Student: What surface does this minibinder cover on its target, a CZB domain-containing protein from Helicobacter?

The target: MGLVKLDHLLFKTNGYRAIFNEDLEAKFVGHHDCRLGKWYDSGNGKQFFSMLPSYAKLEPFHKEVHDNIVAAHEILKQHGNTRDCLDQIYDYFKKAEEASDGVVLCLDNLVQEKLSSLS

The starting binder: NSAYNRIMIVLAKIAMELLDALIKSYKENGGKVDFEKIYKYLKKILDEMIKDFSEKSKKKARKMFDIIMDEIMK

Structure prediction before any mutation:
């Protein structure tokens, strides 16, 4: 579980790097194709946590993170430079940070719910 | 495992600080980001947040922080 949390932070950091380097050609995997997405769809997440209350709540937050990072990059691509759209990009990044807090909370809740289910 | 959760909480807060620092640096430096200054700033914040962690946890937190910062500085 810890590696998926770190990889999640790196996805956001990659988005920030693309914006501040004006990398119009940067590519972003969908939320199903990152390490957390694979853990969720068919990995240990699905196997060991999929029956727990917080599991279904994770996916919308995770999707929101990816969608807002991608949206920020699309705005950059439309303008051709970061300076002319920085405020719009920042709004998307703030939404991604808020959704990311939801992802981390859901992952922490899953650990607690799993522990409770074993007692 | 609770030590790892404490580290991840710290790194999540650092990631929020990183976004604000990037925006501020971009505006202050005419559309260029001073990554070295941001690194030094965030490292000071990290070291304060983990000052009461075990030496093992501090080492792990710093290693993970450097992974994140290396990614942004590529």
């Amino acid at each position: 579980m810890g590696l998926v949390k770190l990889d999640h932070l790196l996805f956001k950091t990659n988005g920030y790097r693309a914006i501040f380097n004006e990398d119009l050609e940067a590519k972003f995997v969908g939320h199903h194709d990152c390490r957390l997405g694979k853990w969720y769809d068919s990995g240990n997440g699905k196997q060991f946590f999929s029956m727990l209350p917080s599991y279904a709540k994770l996916e919308p937050f995770h999707k929101e993170v990816h969608d807002n990072i991608v949206a920020a990059h699309e705005i950059l691509k439309q303008h051709g430079n970061t300076r002319d759209c920085l405020d719009q990009i920042y709004d998307y990044f703030k939404k991604a940070e808020e959704a990311s807090d939801g992802v981390v909370l859901c992952l922490d809740n899953l650990v607690q719910e799993k522990l409770s289910s074993l007692s | 495992n609770s030590a790892y959760n404490r580290i991840m909480i710290v790194l999540a807060k650092i990631a929020m600080e990183l976004l604000d620092a990037l925006i501020k640096s971009y505006k202050e430096n005419g559309g260029k980001v001073d990554f070295e200054k941001i690194y030094k700033y965030l490292k000071k914040i990290l070291d304060e947040m983990i000052k009461d962690f075990s030496e093992k946890s501090k080492k792990k937190a710093r290693k993970m922080f450097d992974i994140i910062m290396d990614e942004i500085m590529k």

Tutor: It covers a helical face of mixed hydrophobic and polar side chains, mainly with its first and third helices. All structures and outcomes here are computed, with no experimental confirmation.

Student: Each round tests a swap on the incumbent, the best design so far. Binder Y26 touches target F20, T82, R83 and L86, and hydrogen-bonds to R83's backbone. Would Y26N lose grip?

Tutor: Yes, its predicted grip loosens. No reliable pose emerges, but asparagine is probably too small to replace the ring.

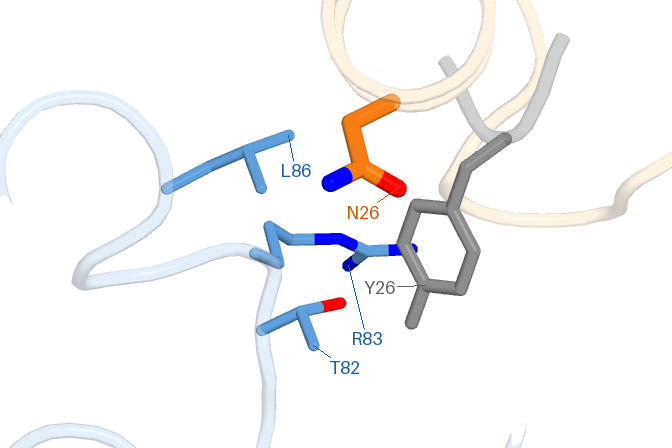
Y26N near target T82, R83 and L86, with the old binder overlaid on the new pose (old side chain gray, new orange, target residues blue). Dashes in these pictures mark polar contacts in a single prediction; only those that persist from model to model count as bonds in the text.

Student: Does Y26L, at that same patch, make the binder less effective?

Tutor: Yes, far less effective in the prediction, and its placement is uncertain. Hydrophobicity alone apparently cannot replace tyrosine's reach and hydrogen bond.

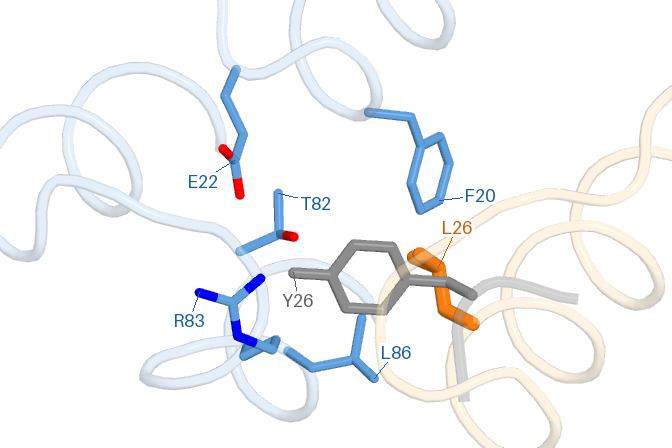
Y26L with target F20, E22, T82, R83 and L86.

Student: Binder L22 rests against target Y16 and F20. Does L22I reduce affinity?

Tutor: Yes, it reduces predicted affinity. The pose is unreliable, though branching nearer the backbone may fit these rings poorly.

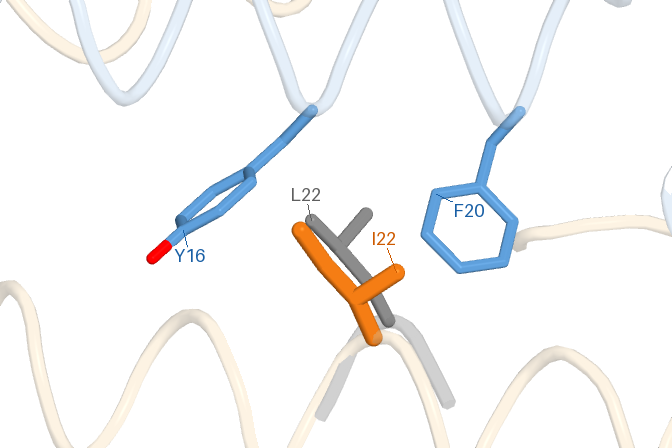
L22I with target Y16 and F20.

Student: V33, in a binder loop, also touches target F20. Should I expect V33Y to leave binding intact, or change it?

Tutor: Expect a large change for the worse. No dependable pose results; perhaps tyrosine crowds a space that suits valine.

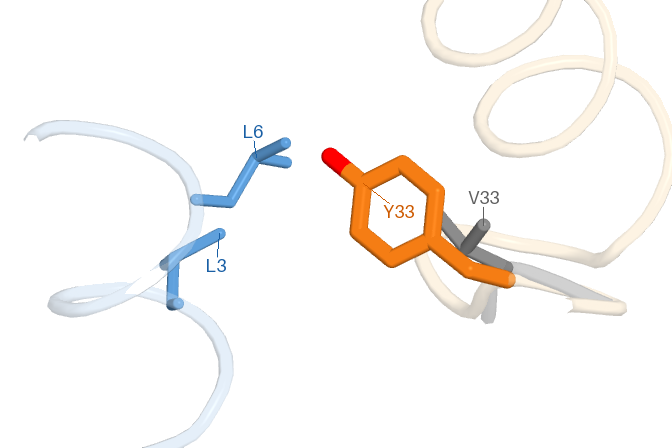
V33Y near target L3 and L6, with the old binder overlaid on the new pose.

Student: M64, on the binder's third helix, leans on target L6. Would M64I loosen the grip?

Tutor: No, the modelled grip stays about the same, so the start remains the incumbent. Isoleucine only grazes L6 and binder I68 loses it, while binder K27 gains a salt bridge to target D87, possibly compensating.

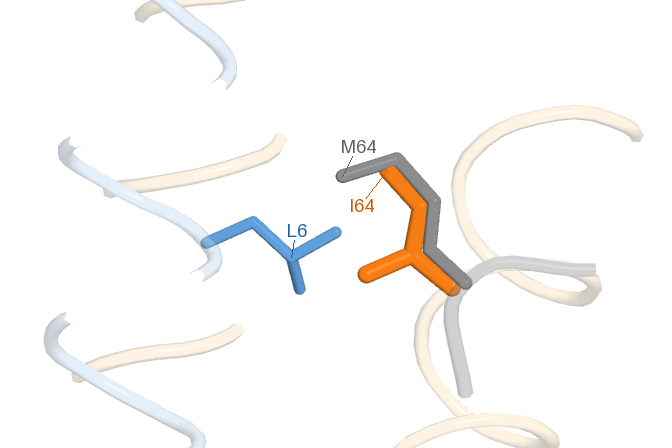
M64I with target L6.

Student: A15, on the binder's first helix, scarcely reaches target L9, K12 and E97. Does A15E make binding less effective?

Tutor: No, far more effective by prediction, and this becomes the incumbent. Glutamate lies against target L9 and K12, forms a salt bridge with K12, and hydrogen-bonds to T13's side chain and backbone. Those gains seemingly outweigh the like charge of nearby target E97.

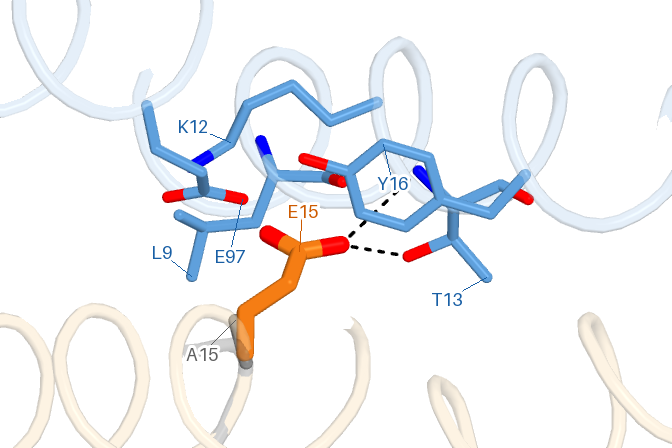
A15E with target L9, K12, T13, Y16 and E97.

Student: Binder I72 sits against target T13, Y16 and R17. Does I72L lower affinity?

Tutor: No, computed affinity is about level, and the swap is not kept. Leucine meets the same residues, suggesting that a similar hydrophobic shape suffices.

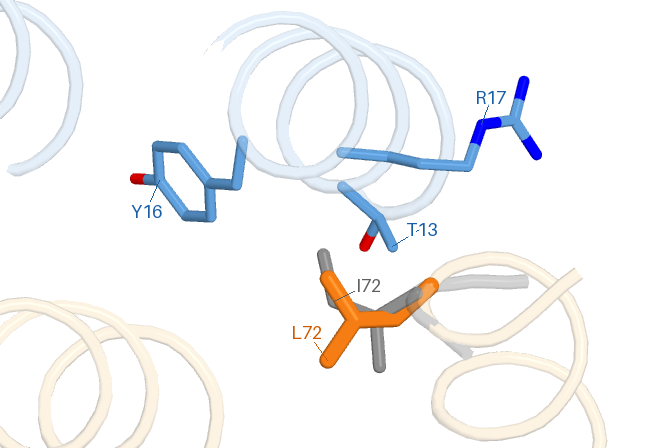
I72L with target T13, Y16 and R17.

Student: Binder E15 now pairs with target K12 and T13. Should E15K leave binding intact, or change it?

Tutor: It changes predicted binding much for the worse. Lysine still touches K12 and hydrogen-bonds to T13, but the salt bridge is gone, and the positive charges probably repel.

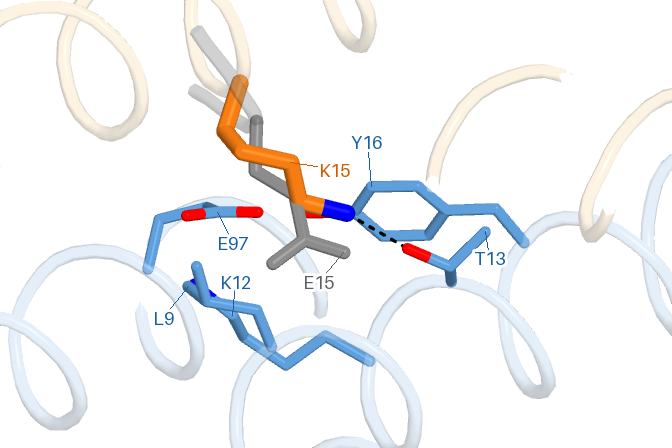
E15K with target L9, K12, T13, Y16 and E97.

Student: Binder L19 nestles among target Y16, Y90 and F93. Would an L19D variant lose grip?

Tutor: Yes, its predicted grip loosens greatly, leaving no trustworthy pose. Burying a charge among aromatic rings is likely costly.

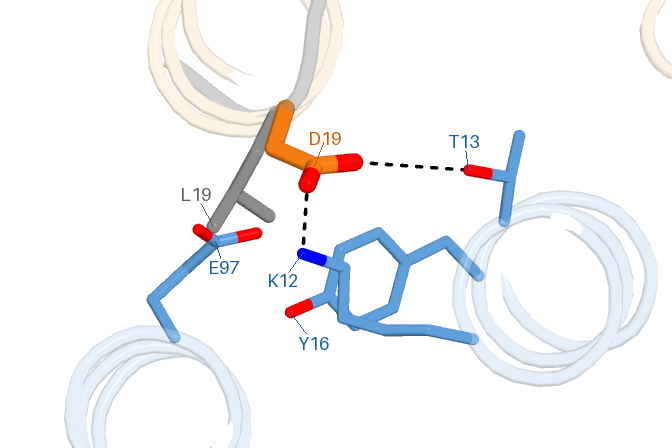
L19D near target K12, T13, Y16 and E97, with the old binder overlaid on the new pose.

Student: The incumbent's N5 hydrogen-bonds to target K5 and D108. Does N5Y render it less effective?

Tutor: Yes, less effective as modelled. Tyrosine merely brushes K5, and losing those hydrogen bonds probably explains the drop.

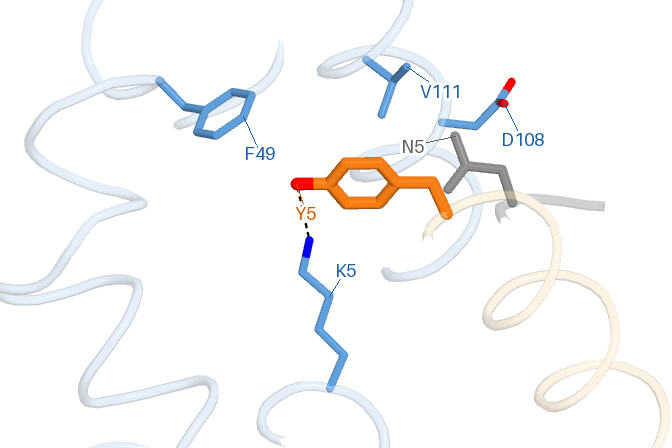
N5Y with target K5, F49, D108 and V111.

Student: Binder M8, a helical turn along, contacts target K5 and L9. Does M8F reduce affinity?

Tutor: No, it raises predicted affinity, making A15E/M8F the incumbent. Phenylalanine keeps those contacts and adds target V104 and L107, so its ring plausibly fills a hydrophobic patch more fully.

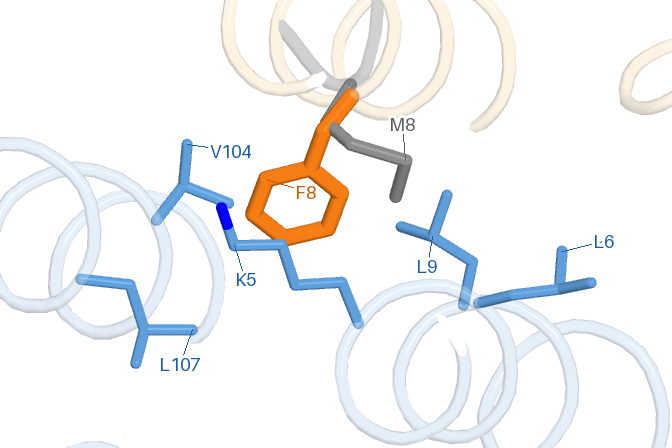
M8F with target K5, L6, L9, V104 and L107.

Student: Should I expect I72K to change binding, given the binder isoleucine's contacts with target T13, Y16 and R17?

Tutor: Expect it to get far worse. Lysine gives up that packing and only skims R17, while binder E15 loses some contacts too. A positive charge beside arginine seems unwelcome where isoleucine and leucine both fit.

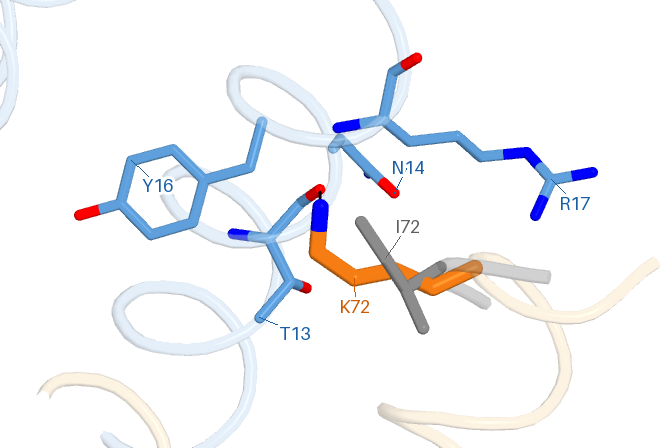
I72K with target T13, N14, Y16 and R17.

Student: Binder loop residue G31 just grazes target R83. Would G31A cost any grip?

Tutor: No, the computed grip is much the same, and glycine stays. Alanine hardly reaches R83 either, so its methyl group probably adds little.

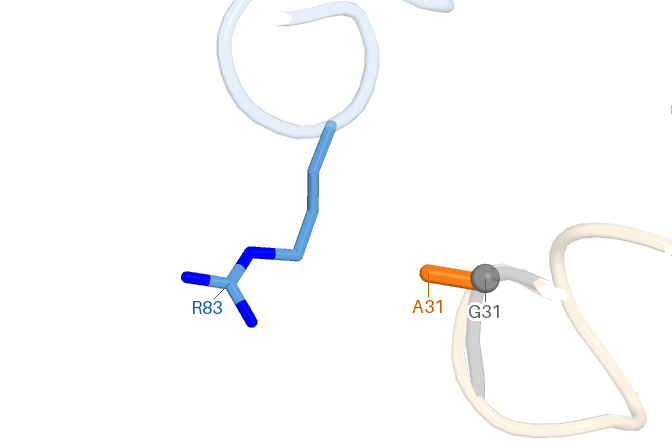
G31A with target R83.

Student: K74, at the binder's tip, lies against target R17. Does K74Q make binding less effective?

Tutor: No, about equally effective in the prediction, so the incumbent stands. Glutamine hydrogen-bonds to R17 and removes a like charge; the contacts don't explain why that brings no gain.

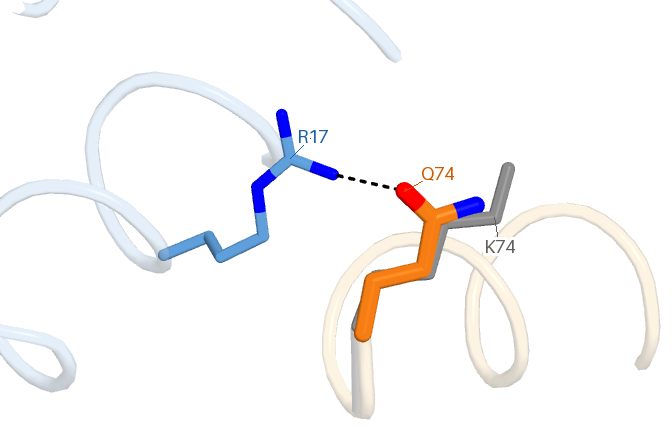
K74Q with target R17.

Student: Does E15L reduce affinity, replacing the binder glutamate that engages target L9, K12 and T13?

Tutor: Yes, modelled affinity falls. Leucine settles against target Y16 instead, which apparently cannot repay the lost salt bridge and hydrogen bonds.

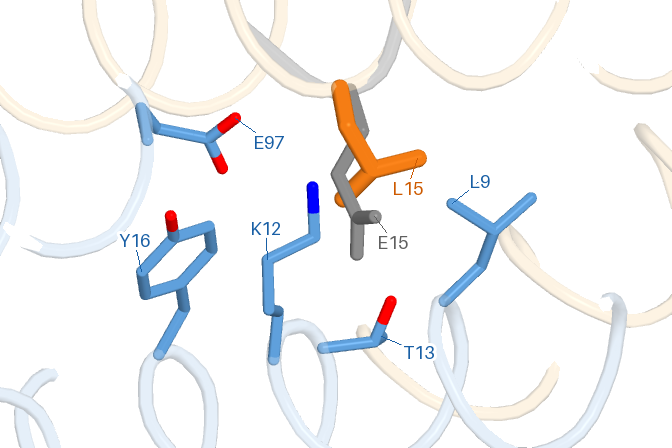
E15L with target L9, K12, T13, Y16 and E97.

Student: Binder Y4 touches target G2 and K5, hydrogen-bonding to G2's backbone. Should Y4W leave binding intact, or change it?

Tutor: It leaves predicted binding essentially intact and is not carried forward. Tryptophan retains only the packing against G2, suggesting that the hydrogen bond is dispensable.

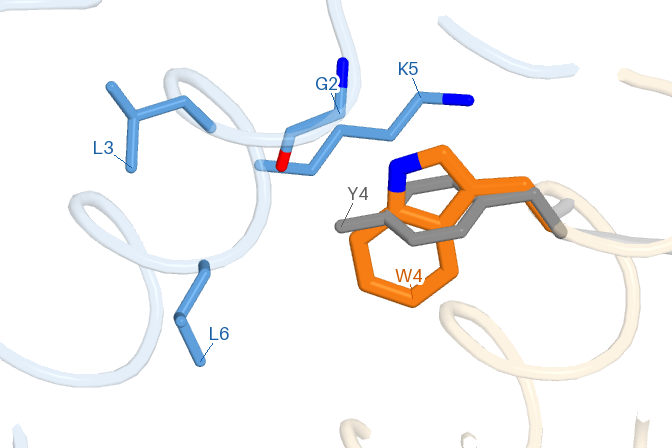
Y4W with target G2, L3, K5 and L6.

Student: Which design comes out best overall?

Tutor: A15E/M8F, predicted to bind far better than the start, with a confidently modelled interface.

Its sequence: NSAYNRIFIVLAKIEMELLDALIKSYKENGGKVDFEKIYKYLKKILDEMIKDFSEKSKKKARKMFDIIMDEIMK

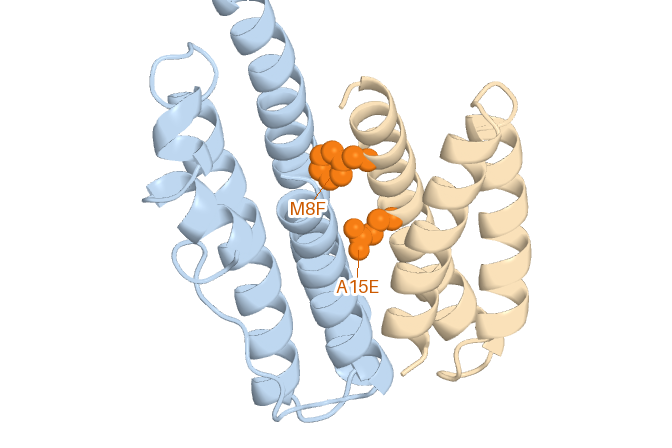
The final complex, target pale blue and binder pale orange, with binder F8 and E15 as orange spheres.

Student: So what does this target want from a binder?

Tutor: The predictions favor a first helix with glutamate at 15 for target K12 and T13, phenylalanine at 8 reaching target V104 and L107, and asparagine at 5 hydrogen-bonding to target K5 and D108. Around the target's aromatic patch of Y16, F20, Y90 and F93, they favor binder leucines at 19 and 22, tyrosine at 26 and a compact valine at 33, with isoleucine or leucine at 72 on the third helix.

Binder positions 4, 31, 64 and 74 tolerate the swaps tried. The predictions argue against lysine at 15 or 72, aspartate at 19, leucine at 15, isoleucine at 22, smaller side chains at 26, and bulky tyrosine at 5 or 33.